# Mutating a minibinder against a FAM69 protein

The target is the FAM69 protein-kinase domain-containing protein of teleost fish.

Target sequence: MSFLQSFPSDEGWPFAKYLGACGRVVAVNYVGEELWSFYNAPWGKRLDLAKQLMDIAEQLTNNDFDFALYLLDVSFDNFAVGPRDGKVIVVDAENVLVADKRLIKQNKPENYDVWYESKFEECDREACLSFSKDILCSRVTVDHNYYAICQNLLSRYATWRGTTGGLLHDPPADIAKDGHLEALLDECANPKKRYGRFQAAKELREYLTQLGNSAR

Starting minibinder: SDDDALKMVAIEITSPDINEENLERLLERLIDVLGGRGVNSVMIFLVQRPDSPETYVVLVLTSSDPLTRKEIREITIDVVRDVFGPGVTIEPLN

A model of the two together, with the target as the first chain:
């Protein structure tokens, strides 16, 4: 199933309002099982899906065509899992903001080379995200996708359909005992160190890969 | 492995015929040709240059095997030409 999002003139095009290097998206809906249906899957499956989600965050942020594709709406409803290949897919991409990092570097808007740290916020709405479209469209280095995935899907701060706890809830005792996974998830969602989310996301991806290899 | 998460093909399109009808046609044609062959999503971005009236389109396709990025790109370029005609400029981004 697919759809094309309409761009009505009376709202103004979101792309024109973002000035310079940004655009917005029409996406194809992929039919598959929603990510939420795996919330209570066996640990090995949840671990694999979490690794895929962090890899997606990395590839959308840093890729070989020098664009950033920022996920403005991240919840368990925005991802599906392919029934045959087990691959995670972004399925409701109408809220993806594209930033042409080539143009940002060329045009050099104010603070374009200053790293931006997304702010952790507790809010009453499930899956809320704090961001500025002006910043996303004007800075080269932004931790938004790691923030969104870690806060709303993986960490203990994730809340969806009245359930609190992310996809990596209730890890096996041998993994949970030293607190390392929880510390990485907490730093990725709500960093305590300056630019800590960038490092935590990198270490989390590496750690999830290690855990997946050891489970074999 | 990092190379298994998301296979992406990105293409820049410039045309005097960028409009909602043609973007819908492009999407429908790409799904028709590629949807059963491992392409999982098609993303169409309208990008505005800051000092020009020119708008360009960035098309990003994500895929599982079996098609390679090269095969996806070649098929996609053919579809883009069919939809927008000979006045279209198509630049692979990767």
């Amino acid at each position: 199933m697919s759809f094309l999002q309409s761009f009505p003139s009376d709202e103004g095009w979101p792309f024109a309002k973002y000035l310079g290097a940004c655009g917005r998206v029409v996406a194809v809906n992929y039919v598959g099982e929603e990510l939420w249906s795996f919330y209570n899957a066996p640990w090995g499956k949840r671990l694999d899906l979490a690794k895929q989600l962090m890899d997606i965050a990395e590839q959308l942020t840093n890729n070989d065509f020098d664009f950033a594709l920022y996920l403005l709406d991240v919840s368990f409803d925005n991802f599906a899992v392919g029934p045959r290949d087990g691959k995670v897919i972004v399925v409701d991409a109408e809220n993806v903001l594209v930033a042409d990092k080539r143009l940002i570097k060329q045009n050099k808007p104010e603070n374009y080379d200053v790293w931006y740290e997304s702010k952790f916020e507790e809010c009453d709405r499930e899956a809320c995200l704090s961001f500025s479209k002006d910043i996303l469209c004007s800075r080269v280095t932004v931790d938004h996708n790691y923030y969104a995935i870690c806060q709303n899907l993986l960490s203990r701060y994730a809340t969806w359909r009245g359930t609190t706890g992310g996809l990596l809830h209730d890890p096996p005792a041998d993994i949970a005992k030293d607190g390392h996974l929880e510390a990485l998830l907490d730093e990725c969602a709500n960093p305590k160190k300056r630019y800590g989310r960038f490092q935590a996301a990198k270490e989390l991806r590496e750690y999830l890969t290690q855990l997946g290899n050891s489970a074999r | 492995s990092d190379d298994d998460a998301l296979k992406m093909v990105a293409i820049e399109i410039t045309s005097p015929d960028i409009n909602e009808e043609n973007l819908e046609r492009l999407l429908e044609r790409l799904i028709d040709v590629l949807g059963g062959r491992g392409v999982n999503s098609v993303m169409i971005f309208l990008v505005q240059r800051p000092d020009s009236p020119e708008t360009y389109v960035v098309l990003v396709l994500t895929s599982s095997d079996p098609l390679t990025r090269k095969e996806i790109r070649e098929i996609t370029i053919d579809v883009v030409r069919d939809v927008f005609g000979p006045g279209v400029t198509i630049e692979p981004l990767n």

Every structure and outcome here is a computed prediction, and none is a laboratory measurement.

## L27->Q/F45->E

Bearing L27->Q/F45->E, the binder is predicted to bind the target far more strongly. F45, on the binder's second strand, lies against target R24, V25, L69, V96 and V98. The glutamate gives up L69 and V96 but hydrogen-bonds to the backbone of R24 and V25. In the binder's first helix, Q27 exchanges the leucine's contacts with target L4 and V28 for V26, and the binder settles into a new position.

Polar side chains may suit the exposed backbone of this target strand, though neither mutation is tested alone. This mutant becomes the current lead.

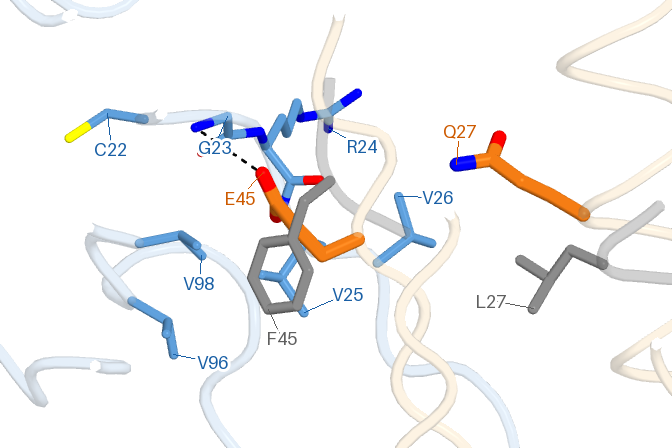
L27->Q/F45->E near target R24, V25, V26, V96 and V98, with old side chains gray, new ones orange and target residues blue. In every panel, a dashed line is a polar contact in that particular model; the text follows the consensus of the predictions, so the two can differ.

## I31->F/L61->F

Following I31->F/L61->F, the binder is expected to bind about as tightly as the current lead. Neither residue at helix position 31 touches the target consistently. On the third strand, F61 meets target L69 as the leucine does. The binder moves somewhat, and the larger rings find no new partners. The lead stands.

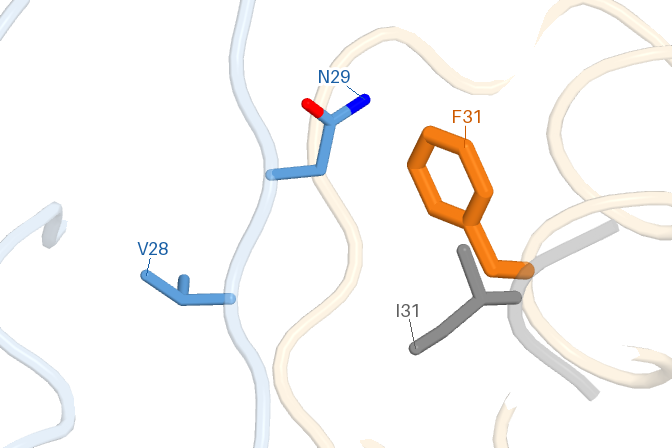
I31->F beside target V28 and N29.

## L61->D/R69->L

The predicted result for L61->D/R69->L is a large loss of binding. D61 only grazes target L69, which the leucine lies against, and a leucine at position 69 of the binder's second helix cannot form the arginine's salt bridge to target D64. The binder also shifts. A charge beside a hydrophobic residue and a broken ion pair are both plausible costs, but this mutant cannot separate them. Both mutations are dropped.

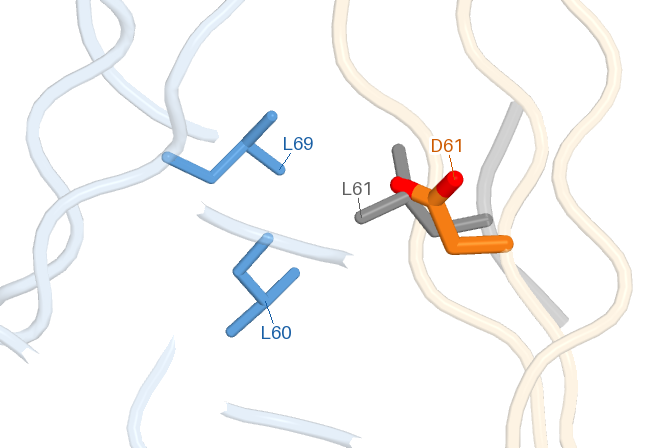
L61->D beside target L60 and L69.

## N40->S

With N40->S, modelled binding strength is essentially unchanged. This binder loop residue trades a backbone hydrogen bond with target Y30 for one with V31, and the serine also hydrogen-bonds to target R84. The arginine is thus within reach, but this neutral contact brings no clear benefit, and the lead keeps N40.

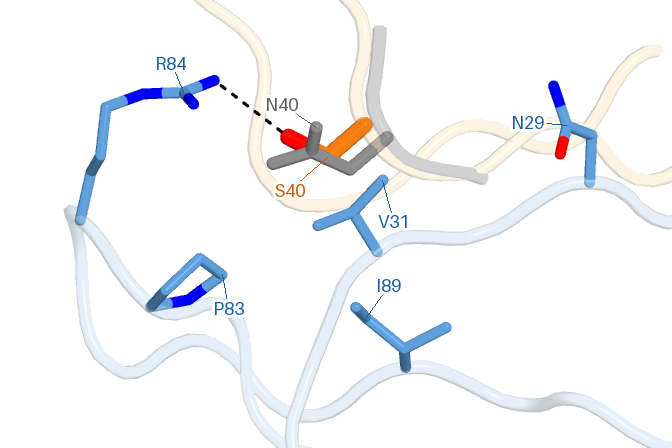
N40->S among target N29, V31, R84 and I89.

## M8->F/V57->I

Following M8->F/V57->I, the binder is predicted to bind less tightly. M8, on the first strand, rests against target Q59, N63 and F65. The phenylalanine loses N63 and reaches L60 and L69, while third-strand position 57 touches target F67 with either side chain. The contacts do not explain the loss, although the extra bulk of either mutation may fit poorly. Neither is kept.

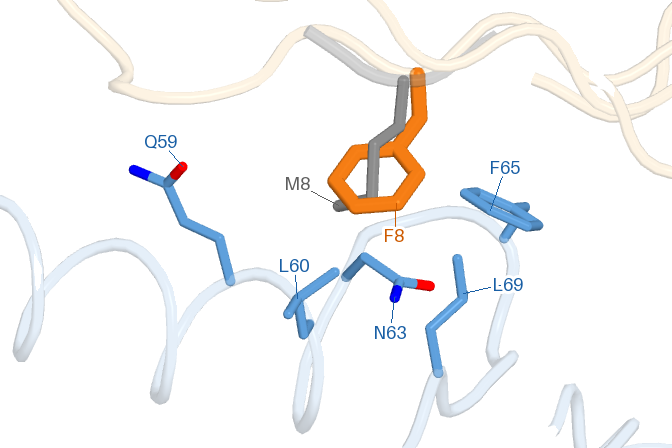
M8->F among target Q59, L60, N63, F65 and L69.

## A5->Q

The computed verdict on A5->Q is no real change in binding. In the binder's N-terminal loop, A5 touches I56 of a target helix. The glutamine retains that contact and adds hydrogen bonds involving target Q52, Q59 and the backbone of V88. Elsewhere, binder I44 loses its backbone pairing with target V26, and binder L59 leaves target F67. Gains and losses may cancel, and A5 stays.

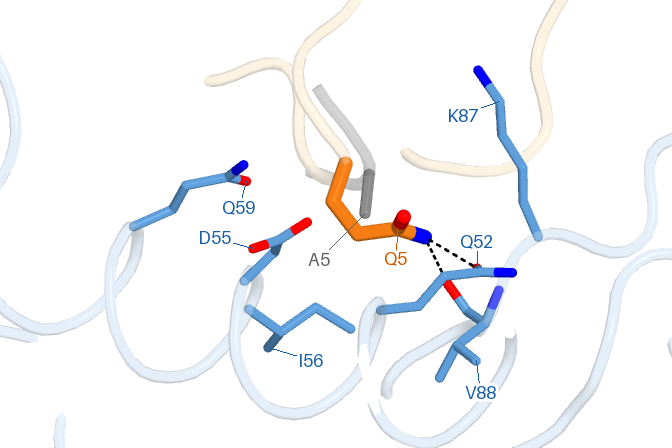
A5->Q among target Q52, I56, Q59 and V88.

## L6->M

Bearing L6->M, the binder is predicted to bind with much the same strength. Like the leucine, the methionine lies against I56 and L60 of the target helix while its backbone hydrogen-bonds to Q59. This loop position appears to accept either sizeable hydrophobic side chain. The lead retains L6.

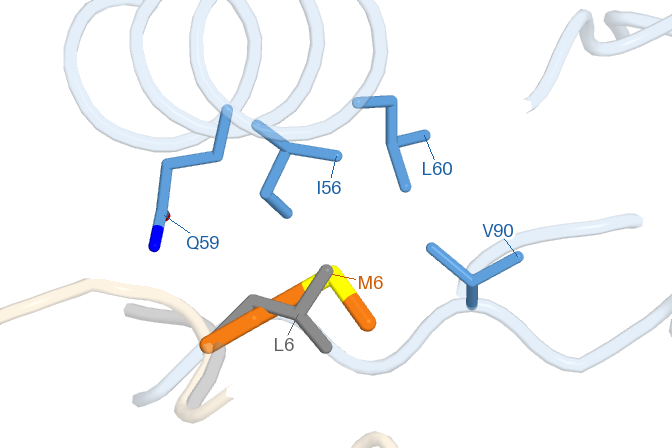
L6->M beside target I56, Q59 and L60.

## V39->A

After V39->A, the binder should bind about as tightly as the current lead, by prediction. Both side chains at this loop position only brush target N29, so trimming the valine removes little from the interface. Contacts along the neighboring strands rearrange without net effect, and the mutation is not adopted.

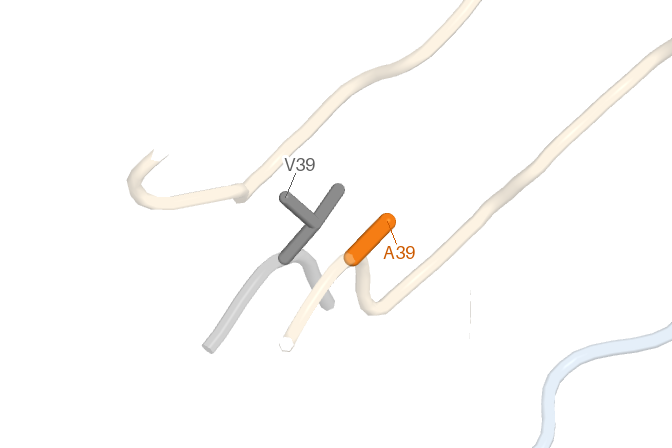
V39->A, with no target residue near enough to be drawn.

## N40->D

The prediction for N40->D is a gain in binding. Where the asparagine pairs its backbone with target Y30, the aspartate makes a backbone hydrogen bond to N29, touches V31 and forms a salt bridge with R84. Binder Q27 also gains a hydrogen bond to the backbone of target V25.

Serine reaches R84 too, without improvement, so the negative charge is the likely advantage. D40 joins Q27 and E45 in the current lead.

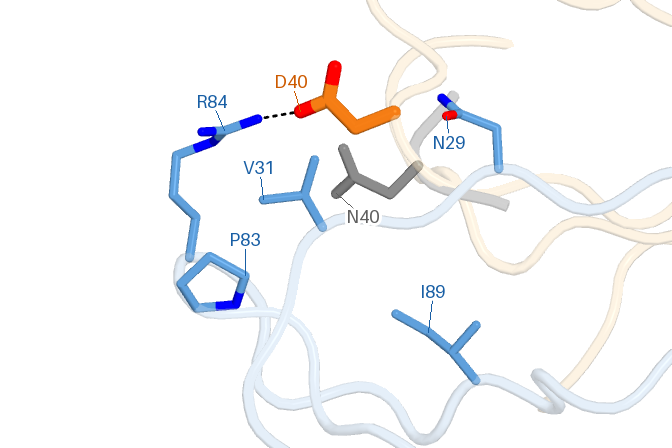
N40->D among target N29, V31, R84 and I89.

## R49->L/N94->M

Carrying R49->L/N94->M, the binder is predicted to bind far less strongly. R49, on the second strand, forms a salt bridge with target D100, which the leucine scarcely reaches. The C-terminal N94 hydrogen-bonds to target D64 and touches F65, whereas the methionine merely rests against D64. Binder L93 also loses target F67. Each mutation removes a polar partner from a target aspartate, so either could contribute. The lead is unchanged.

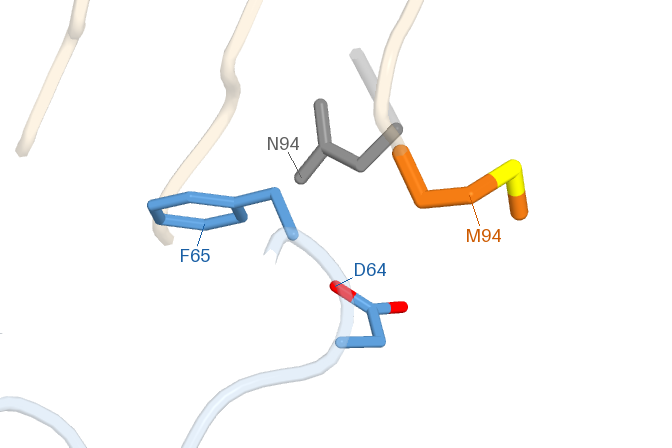
N94->M beside target D64 and F65.

## L23->F/I31->W

Following L23->F/I31->W, modelled binding is less tight. Both mutations enlarge the target-facing surface of the first helix: F23 reaches target W13 and V26, where the leucine has no consistent contact, and W31 adds Y30 to the contact with N29 that I31 makes in the current lead. The binder moves, however, and its Q27 and A5 lose hydrogen bonds to target V25 and Q59. The rings may displace more useful interactions, and they are discarded.

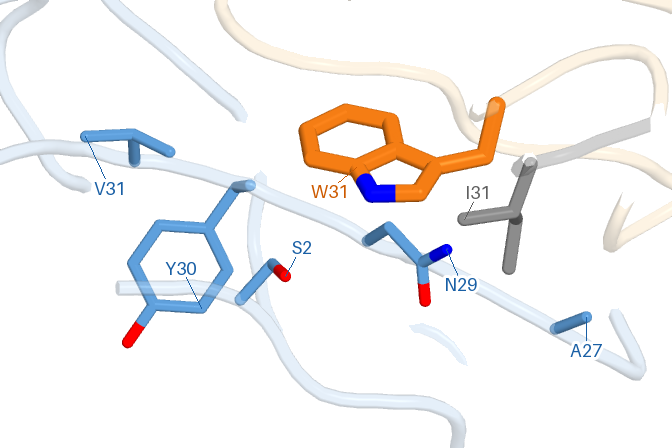
I31->W near target A27, N29, Y30 and V31.

## N94->L

The computed outcome for N94->L is a large loss of binding. The leucine cannot make the asparagine's hydrogen bond to target D64, and it has only marginal contact with D64 and F65. Methionine also lacks this bond, which suggests that the binder's terminus needs a polar group to hold it there. This mutation is costly by itself, so the earlier double mutant does not establish the value of R49. N94 stays.

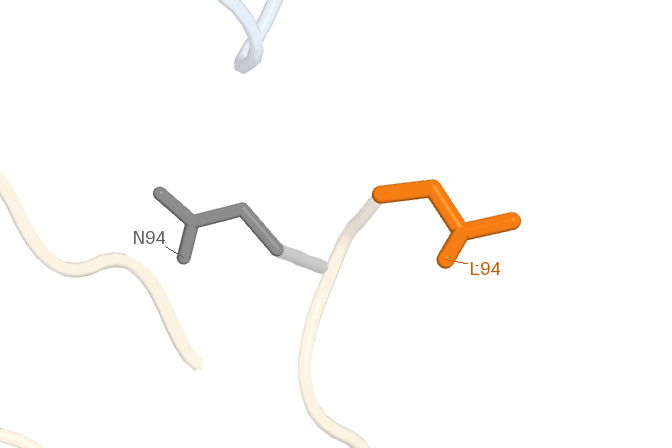
N94->L, with the old binder laid onto the new pose and no target residue near enough to be drawn.

## A10->T

Bearing A10->T, the binder is expected to bind much less strongly. Both residues at this first-strand position touch target F65, so the local contacts leave the loss unexplained. A branched, polar side chain may sit poorly where a methyl group meets the ring. Farther away, binder Q27 loses target V25, and binder R49 comes near the like-charged target R102. The lead keeps A10.

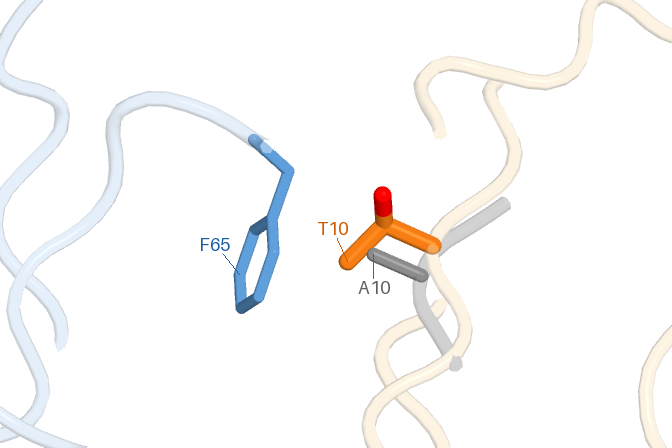
A10->T beside target F65.

## L46->R

Following L46->R, the binder is predicted to bind far less tightly. L46, on the second strand, pairs its backbone with that of target V25. The arginine loses this pairing and only skims target W13 and R24, and the binder changes position. A long, positively charged side chain near R24 may keep the strands from lying together. The mutation is dropped.

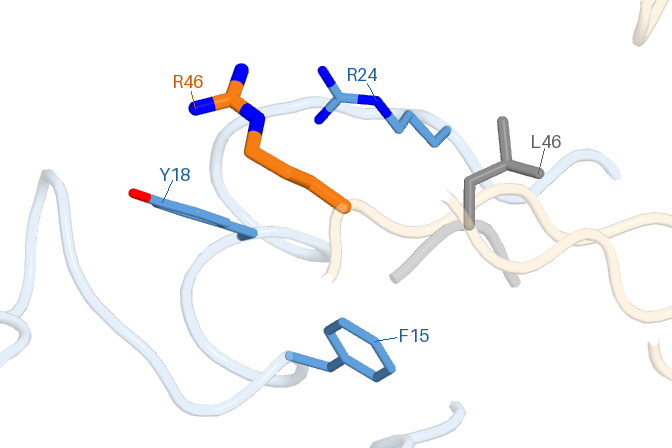
L46->R near target F15, Y18 and R24, with the old binder laid onto the new pose.

## S41->T

The modelled effect of S41->T is a loss of binding. In the loop before the second strand, S41 touches target Y30 and I89 and hydrogen-bonds to the backbone of V31. The threonine keeps the first contacts but loses the bond, and binder D40 no longer touches V31. The added methyl may turn the hydroxyl away from its partner. S41 remains.

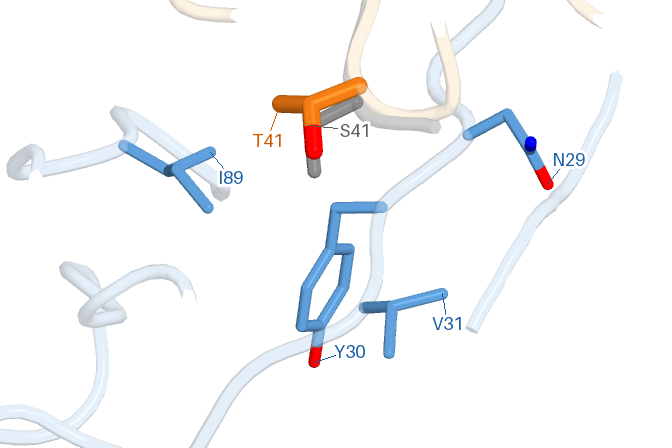
S41->T among target Y30, V31 and I89.

## A5->L/L46->F

With A5->L/L46->F, the binder is predicted to bind less strongly. L5 reaches target Q52, I56 and K87 but gives up the alanine's contact with D55 and its backbone hydrogen bond to Q59. F46, like R46, loses the backbone pairing with target V25. Since the phenylalanine is uncharged, size or shape may matter at position 46, although the mutation at position 5 could also cause this loss. Neither is carried forward.

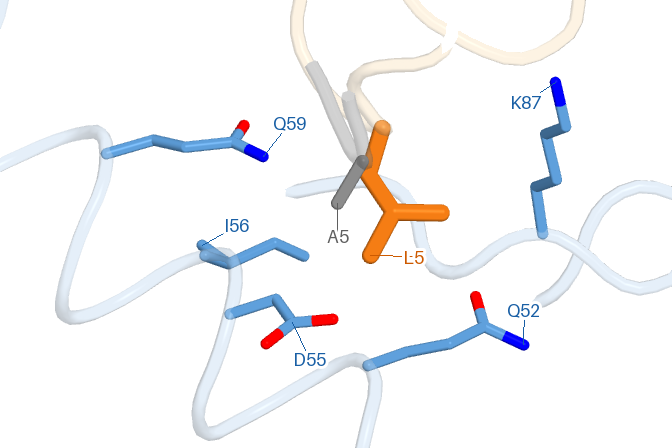
A5->L among target Q52, D55, I56, Q59 and K87.

## L6->A/E20->D

After L6->A/E20->D, computed binding is looser than that of the current lead. A6 preserves the backbone hydrogen bond to target Q59 but is too short to reach I56 and L60. Helix position 20 has no consistent target contact with either acid. The lost hydrophobic contact is the likelier cause, in keeping with the tolerance for methionine, though it is not isolated. The lead stands.

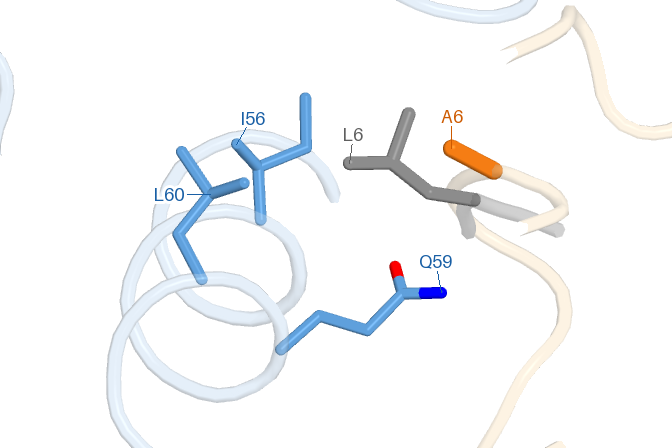
L6->A beside target I56, Q59 and L60.

## P50->T

The predicted outcome for P50->T is a loss of binding. In the loop after the second strand, P50 lies against target K17 and L103, while the threonine retains only L103. Proline also restricts the backbone, so it may both supply contact surface and hold the turn in shape. The lead keeps P50.

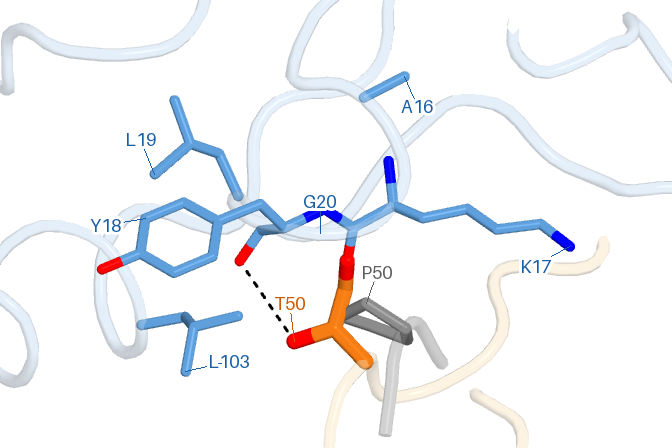
P50->T near target K17, G20 and L103.

## The resulting design

The best design overall carries L27->Q/N40->D/F45->E. It is predicted to bind far more strongly than the starting binder, and its interface is modelled with confidence.

Final sequence: SDDDALKMVAIEITSPDINEENLERLQERLIDVLGGRGVDSVMIELVQRPDSPETYVVLVLTSSDPLTRKEIREITIDVVRDVFGPGVTIEPLN

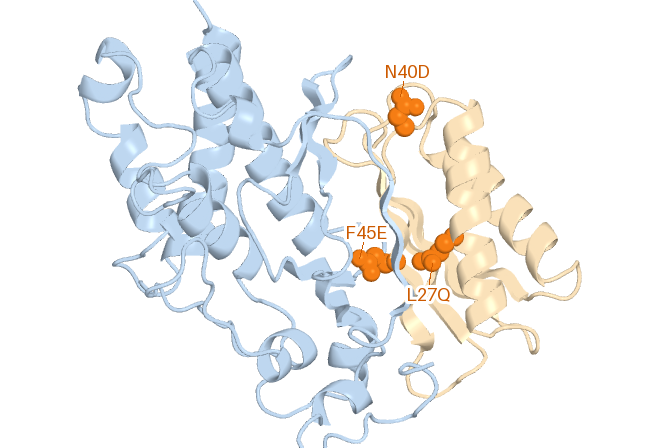
The final complex, with the target pale blue, the binder pale orange and the side chains that differ from the start as orange spheres.

## What this target wants from a binder

The predictions favor a binder strand that pairs with the target's own, with binder V42, I44 and L46 bonding to the backbone of target N29, A27 and V25. Polar Q27 and E45 beside this pairing are favored as a combination. At one end, the preference is for aspartate at 40, facing target R84, and serine at 41. Toward the other, it is for leucine at 46 and proline at 50.

Hydrophobic contacts appear to need a matched size. Leucine or methionine at binder position 6 suits target I56 and L60, alanine at 10 suits F65, and leucine or phenylalanine at 61 suits L69. Near target D64, the predictions favor the hydrogen-bonding N94. The salt bridges from binder R69 to D64 and from binder R49 to D100 look worth keeping, though neither is tested alone.

The predictions disfavor hydrophobic residues at 94, threonine at 10, 41 or 50, and arginine at 46. Less certainly, because the evidence comes from double mutants, they disfavor a charge at 61, alanine at 6, and large rings at 8, at 46 or together at 23 and 31. Extra contact alone is a poor guide on this target, and added bulk that disturbs existing hydrogen bonds is best avoided.